# A minibinder at the surface of a PIN domain

Let's begin with a glutamate. It sat on a helix of our target, a PIN domain-containing protein from Piscirickettsiaceae, with other acidic side chains gathered on one side and a largely hydrophobic patch on the other. Facing it was a helical minibinder of 67 residues.

The target sequence: MYLLDTNVIYELRRVKPHGAVVEWIQGVEDHQLFISAVSLGEIQAGIELTRQQDPQMAKEIEAWLNRVAESYNILALDGKVFRQWAKLMHGTSNTLYEDAMIAATEKVHRLTVVTRNVADFKTLEVDWLNPFDGTRSE

The starting binder: SFYEKLLKILEELDDDDPDAIFEMYAQLSRRDRRAFREFYRKNGKGNPKEAFERFFKEYFGAAAAQQ

The predicted pose of the binder on its target:
Amino acid sequence: MYLLDTNVIYELRRVKPHGAVVEWIQGVEDHQLFISAVSLGEIQAGIELTRQQDPQMAKEIEAWLNRVAESYNILALDGKVFRQWAKLMHGTSNTLYEDAMIAATEKVHRLTVVTRNVADFKTLEVDWLNPFDGTRSE
Amino acid sequence: SFYEKLLKILEELDDDDPDAIFEMYAQLSRRDRRAFREFYRKNGKGNPKEAFERFFKEYFGAAAAQQ
């Protein structure tokens, strides 16, 4: 069971996505793929920036995000996840707020975080997989 | 390098590229997206393309000097 980090979701929209990422995701069944509400919010922030320059493009990107949200299991930041988040944030820099939300979701739901930016999760001790180069934790 | 990729994207931005704002934001790390949102809130509200240009010149100046 896999929790897609935002950078992997972004890659799926690119005109020429990284071939290893495409091959990896095609080998995983949709019911095994999860997306945090954090990632939806991060992508929506990019859509809002786009809307200020090009409202029609923002609508197209938003339609894509809606399809992504319909295709995968969406995990909310509920009370159980937020309590885990608070435990992780104790003694941790506030610069890791969103990373710790992803990590808390991973720990509560016993997932593997799929991400390009492994270093972001180093101090949070998550199980991770980098589909860009095929490496994983432990 | 990631910074070389960002500089190339910035140089290739065209007023006619409808996807440029989203792609530029998408290329930033989570930390850099947070920094950009704060910069934009203070300095560039209403003009995201100009804000990206200023952000890269100011925010990555120290990082670019280390390359």

That glutamate was the target's Glu42, clustered with Asp5, Glu98 and Asp99. The binder's third helix met these acids with arginines, while its second lay across the target's Tyr10, Gly46 and Leu49.

Nothing was measured in a lab; every structure and every effect came from computer prediction. Each design mutated the running best, initially the starting binder, and was compared with it.

## Ala26 to Gly, Phe36 to Gln

We first changed Ala26 to Gly and Phe36 to Gln, and predicted binding was weaker. The alanine had rested against the target's Tyr10 and the phenylalanine against its Leu49. No reliable complex emerged afterwards, so we can only suspect lost hydrophobic surface, or a helix loosened by glycine.

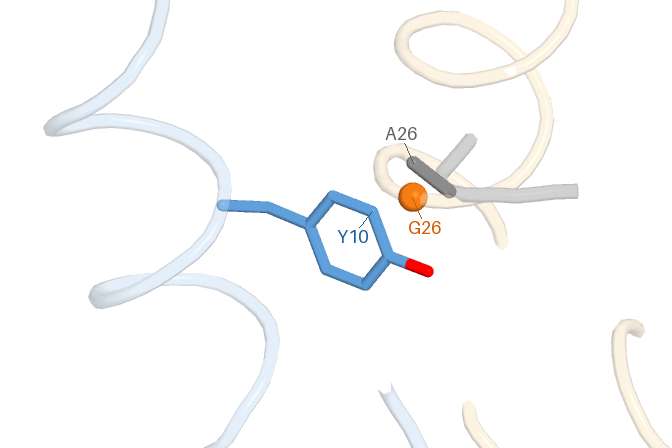
Ala26 to Gly beside the target's Tyr10, with old side chains gray, new ones orange and target residues blue. Throughout, dashed lines are the polar contacts of just the one model drawn; the text goes by what most predictions agree on, which may be fewer bonds.

## Asp19 to Glu, Glu23 to Asp

Next came Asp19 to Glu and Glu23 to Asp, in the second helix. The predicted effect was positive, and the pair became the running best. The longer Glu19 kept its contact with the target's Met57 and its salt bridge to Arg13, and also reached Ile61. The shorter Asp23 gave up bridges to the target's Arg13 and Arg14. Perhaps the added reach outweighed that loss.

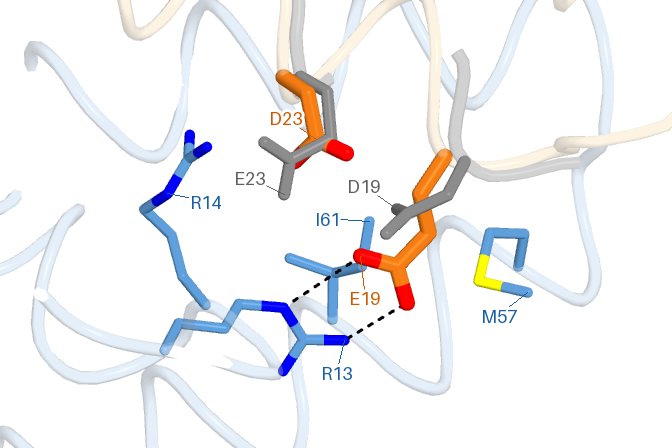
Asp19 to Glu and Glu23 to Asp, with the target's Arg13, Arg14, Met57 and Ile61.

## Gln27 to Lys, Phe36 to Tyr, Tyr40 to Phe, Lys49 to His

Together, Gln27 to Lys, Phe36 to Tyr, Tyr40 to Phe and Lys49 to His were predicted to be harmful. Lys27 put a positive charge near the target's Arg14, and Phe40 lacked the hydroxyl to hydrogen-bond with its Gln52. Tyr36 still met the target's Leu49, while His49 lost a faint contact with Gln53. Several mutations could share the blame.

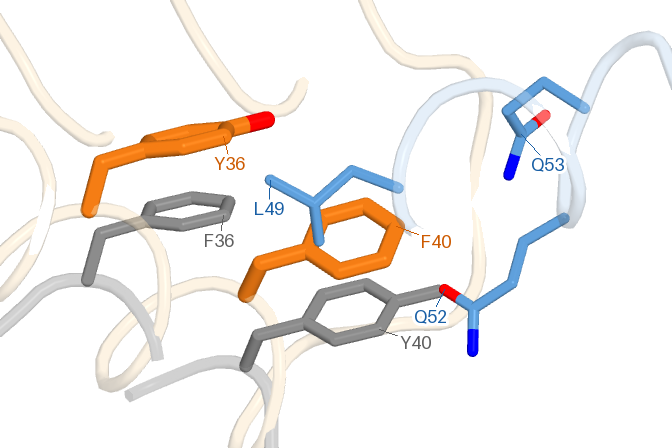
Tyr40 to Phe and Phe36 to Tyr, near the target's Leu49, Gln52 and Gln53.

## Tyr40 to Phe, Asn47 to Thr

Pairing Tyr40 to Phe with Asn47 to Thr also weakened predicted binding. Phe40 still leaned on the target's Gln52 but lost the hydrogen bond to it, along with the Leu49 contact. Thr47, in a loop, merely grazed the target's Gln53. That made the missing hydroxyl the likelier cause.

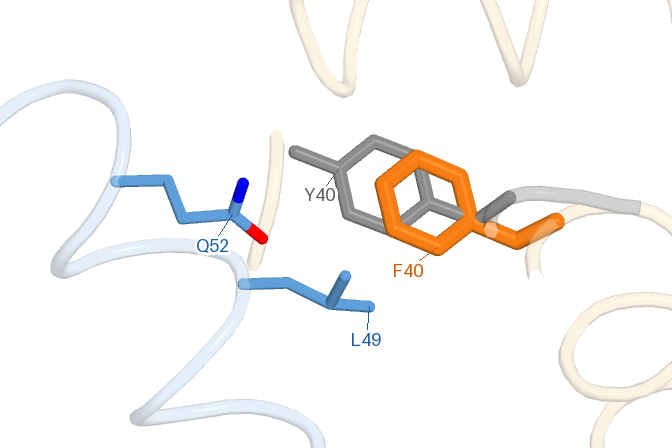
Tyr40 to Phe beside the target's Leu49 and Gln52.

## Ala51 to Ile

With Ala51 to Ile, in the fourth helix, predicted binding was stronger, giving a new running best. Yet the isoleucine only brushed the target's Gln53, so look at its neighbours. The backbones of binder Gly44 and Gly46 gained hydrogen bonds to Gln53, and Tyr40 switched its hydrogen bond from the target's Gln52 to the backbone of Leu49. The added bulk may have reseated this end of the binder.

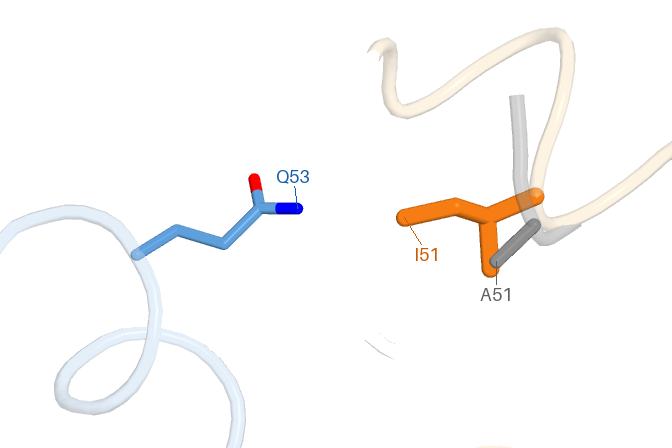
Ala51 to Ile near the target's Gln53, with the old binder laid onto the new pose.

## Gly46 to His

For the binder's Gly46 to His, the predicted effect was negative. Its backbone hydrogen bond to the target's Gln53 survived, although binder Glu19 slipped away from Ile61. The contacts explained little; possibly the loop needed glycine's conformational freedom.

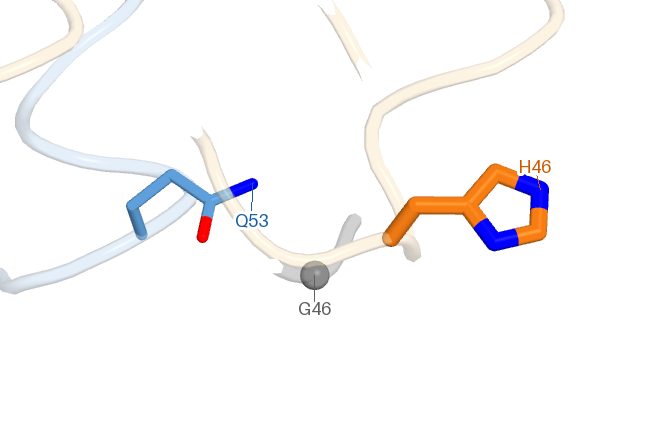
The binder's Gly46 to His beside the target's Gln53.

## Phe22 to Val, Arg30 to Lys, Arg37 to Gln, Lys45 to Phe

Combining Phe22 to Val, Arg30 to Lys, Arg37 to Gln and Lys45 to Phe gave weaker predicted binding. The smaller Val22 no longer reached the target's Ile43. Lys30 kept salt bridges to the target's Asp5 and Glu42, but lost the Asp99 bridge and the Thr6 hydrogen bond, plausibly because an amine spans fewer partners than arginine's broad guanidinium. Gln37 and Phe45 made only glancing contacts.

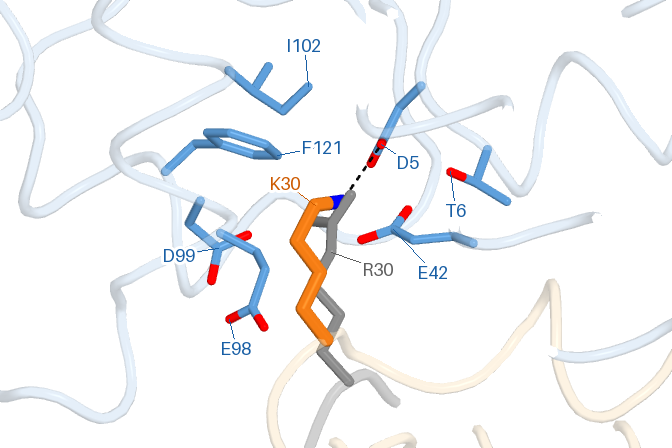
Arg30 to Lys among the target's Asp5, Thr6, Glu42, Glu98, Asp99, Ile102 and Phe121.

## Lys5 to Arg

Lys5 to Arg, in the first helix, was predicted to be harmless, with no gain to carry forward. The lysine had made no lasting contact; the arginine lay against the target's Arg116. Contact and charge repulsion may have cancelled.

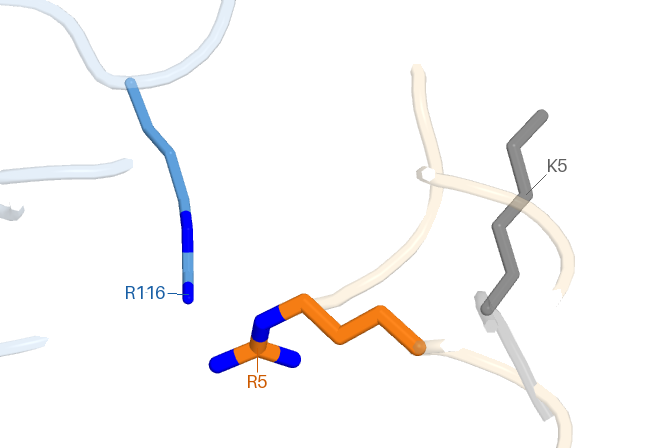
Lys5 to Arg beside the target's Arg116, with the old binder laid onto the new pose.

## Glu19 to Ser, Tyr25 to Val, Arg31 to Lys, Lys45 to Glu

Predicted binding weakened with Glu19 to Ser, Tyr25 to Val, Arg31 to Lys and Lys45 to Glu. Ser19 offered the target's Arg13 a hydrogen bond instead of a salt bridge and fell short of Ile61. Val25 largely uncovered the target's Gly46 and Leu49, and Lys31 and Glu45 lost marginal contacts. Shrinking the second helix's side chains probably mattered most.

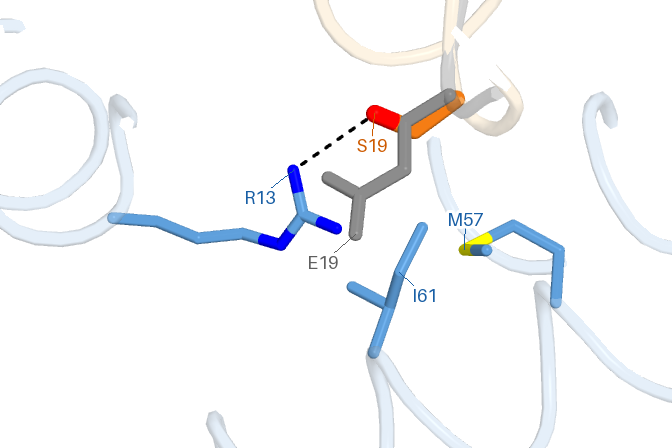
Glu19 to Ser, with the target's Arg13, Met57 and Ile61.

## Glu12 to Phe, Arg30 to Met

The predicted effect of Glu12 to Phe with Arg30 to Met was strongly negative. Met30 still touched the target's Glu98 and Asp99, but the salt bridges and the Thr6 hydrogen bond were gone. Phe12 also forfeited a bridge to the target's Arg14. A new bridge from binder Arg37 to Glu42 evidently could not compensate. Covering acids without a countercharge is usually costly, though both mutations may have contributed.

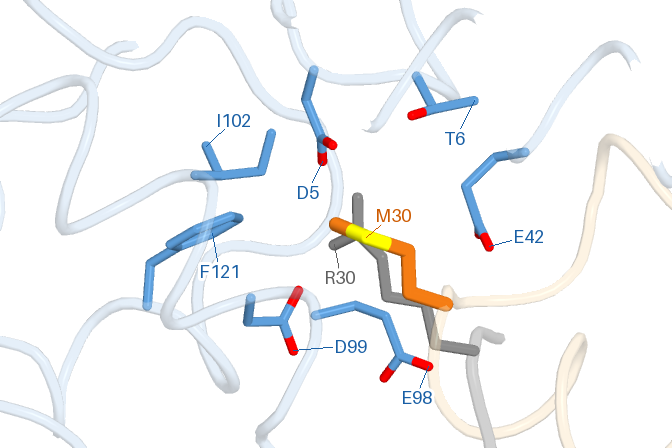
Arg30 to Met among the target's Asp5, Thr6, Glu42, Glu98, Asp99, Ile102 and Phe121.

## Phe22 to Trp

Phe22 to Trp, on its own, made predicted binding much weaker. The indole retained the target's Tyr10, Ile43, Gly46, Ile47 and Ile61, and added Arg13 and Trp64. So why the loss? Elsewhere, binder Pro18 left Met57, Glu19 left Ile61, and the loop lost a hydrogen bond to Gln53. The larger ring seems to have shifted the whole binder.

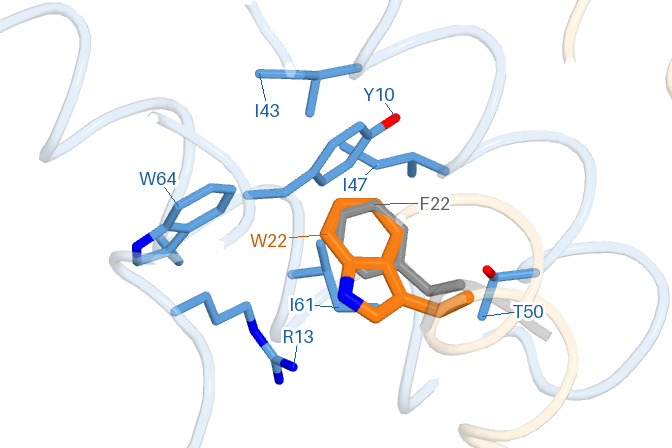
Phe22 to Trp amid the target's Tyr10, Arg13, Ile43, Ile47, Thr50, Ile61 and Trp64.

## Ala26 to Met, Asn47 to Thr

Ala26 to Met with Asn47 to Thr left predicted binding about the same, and was not kept. Methionine extended past the target's Tyr10 to Ile43, while Thr47 stayed clear. Binder Asp23 gained a hydrogen bond to Tyr10, but Phe22 lost Ile47 and Gly44 lost Gln53, perhaps an even trade.

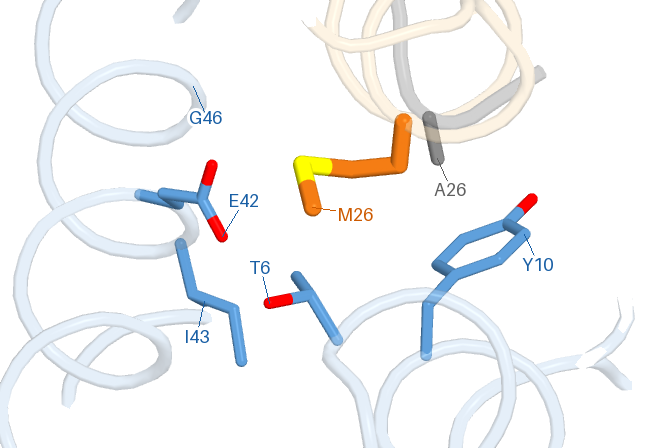
Ala26 to Met, with the target's Thr6, Tyr10, Glu42, Ile43 and Gly46.

## Glu19 to Val, Tyr25 to Arg, Ala26 to Val, Arg30 to Trp

The set of Glu19 to Val, Tyr25 to Arg, Ala26 to Val and Arg30 to Trp was predicted to be very harmful. The complex could not be placed reliably, leaving no new contacts to read. Chemically, it removed the charges facing the target's Arg13 and acidic cluster, and put a charge where a ring had covered Leu49.

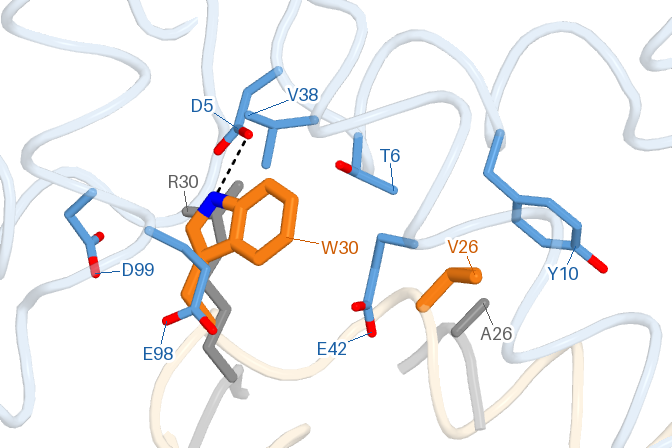
Arg30 to Trp and Ala26 to Val, with the target's Asp5, Thr6, Tyr10, Val38, Glu42, Glu98 and Asp99.

## Lys5 to Arg, Ala26 to Met, Gln27 to Glu, Asn47 to Thr

Then came Lys5 to Arg, Ala26 to Met, Gln27 to Glu and Asn47 to Thr. These were predicted to be helpful, and all entered the running best. Glu27 turned a slight contact with the target's Arg14 into a salt bridge. Met26 again reached the target's Ile43, Arg5 sat near Arg116, and Thr47 stayed away. Those three had been neutral in earlier designs, which points toward Glu27, although it may have needed their company.

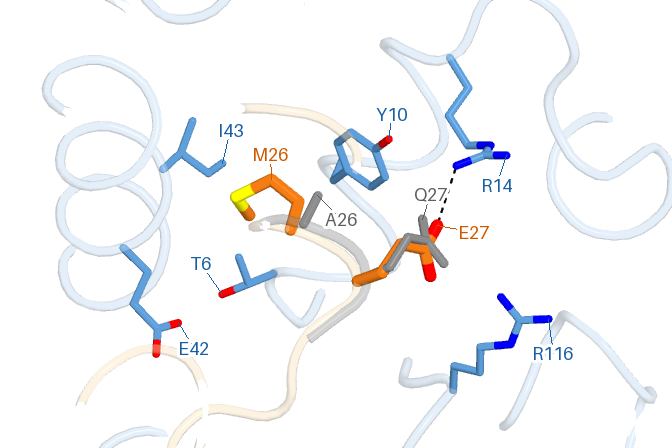
Ala26 to Met and Gln27 to Glu, with the target's Thr6, Tyr10, Arg14, Glu42, Ile43 and Arg116.

## Tyr25 to Phe

Tyr25 to Phe had a neutral predicted effect and was not adopted. The ring still covered the target's Gly46 and Leu49 and now met Ala45, suggesting that this hydroxyl was dispensable. Binder Tyr40 lost its hydrogen bond to the Leu49 backbone without apparent cost.

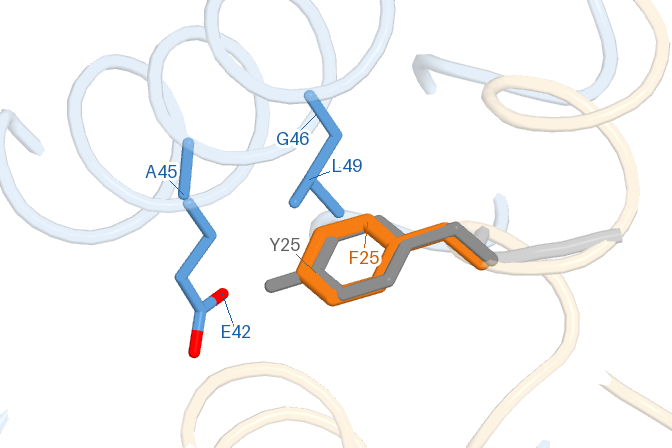
Tyr25 to Phe beside the target's Glu42, Ala45, Gly46 and Leu49.

## Phe22 to Pro, Tyr25 to Pro, Arg30 to Glu, Arg34 to Gln

With Phe22 to Pro, Tyr25 to Pro, Arg30 to Glu and Arg34 to Gln, predicted binding was far weaker. No trustworthy arrangement was found, so the reasons remain inferences. Helix-breaking prolines replaced the aromatic rings, Glu30 would face the target's acids with a like charge, and Gln34 could not form a salt bridge to its Glu98.

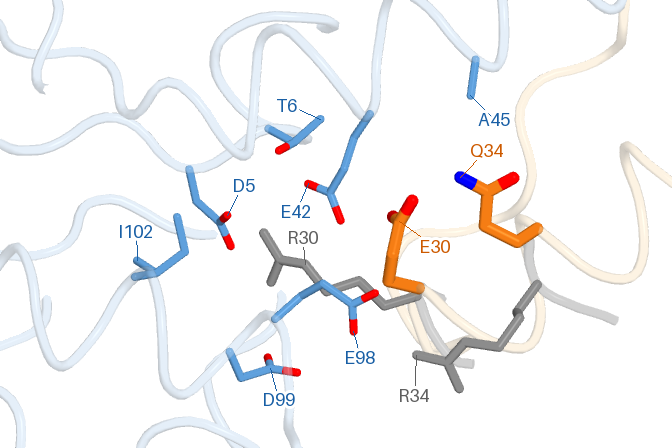
Arg30 to Glu and Arg34 to Gln, laid onto the earlier design's pose, with the target's Asp5, Thr6, Glu42, Ala45, Glu98, Asp99 and Ile102.

## Arg37 to Leu

Changing Arg37 to Leu made little difference to predicted binding, and the running best stood. The arginine had only skimmed the target's Ala45; leucine settled against its Leu49, while binder Tyr40 lost its hydrogen bond there. This third-helix position seemed to tolerate either chemistry.

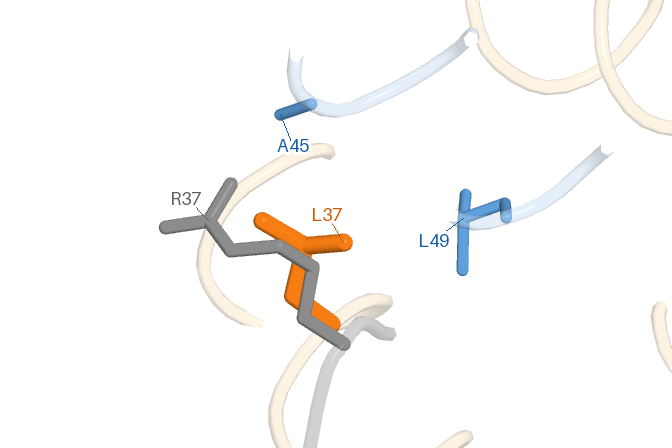
Arg37 to Leu near the target's Ala45 and Leu49.

## What this target wants

The overall best design carried Asp19 to Glu, Glu23 to Asp, Ala51 to Ile, Lys5 to Arg, Ala26 to Met, Gln27 to Glu and Asn47 to Thr. Its interface was confidently modelled, and its predicted binding was far stronger than at the start.

Its sequence: SFYERLLKILEELDDDDPEAIFDMYMELSRRDRRAFREFYRKNGKGTPKEIFERFFKEYFGAAAAQQ

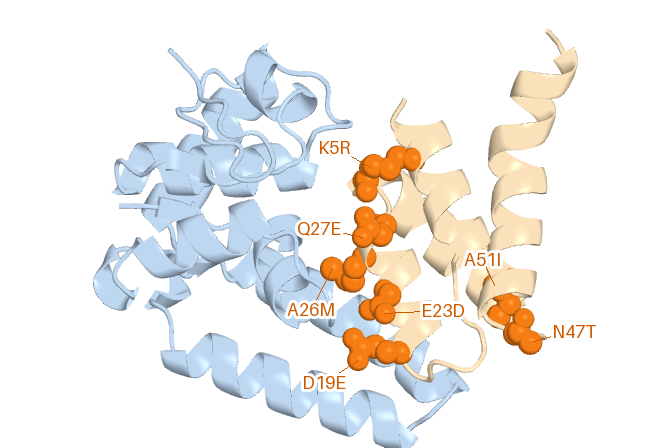
The final complex, with the target pale blue, the binder pale orange and side chains that differ from the start as orange spheres.

So what did the predictions favor? First, arginine at binder position 30, bridging the target's Asp5, Glu42 and Asp99, supported by Arg33 and Arg34. Every design replacing Arg30 fared worse, though always with other mutations present.

Second, a fitted hydrophobic face: phenylalanine at binder position 22 against the target's Tyr10, Ile43 and Ile47, alanine or methionine at 26, and aromatic rings at 25, 36 and 40 around the target's Leu49, preferably tyrosine at 40.

Third, glutamates at binder positions 19 and 27 to meet the target's Arg13 and Arg14, with glycine at 46 and isoleucine at 51 near its Gln53.

The predictions argued against tryptophan at 22, small or helix-breaking residues on the hydrophobic face, and leaving the target's acidic cluster without a positive partner.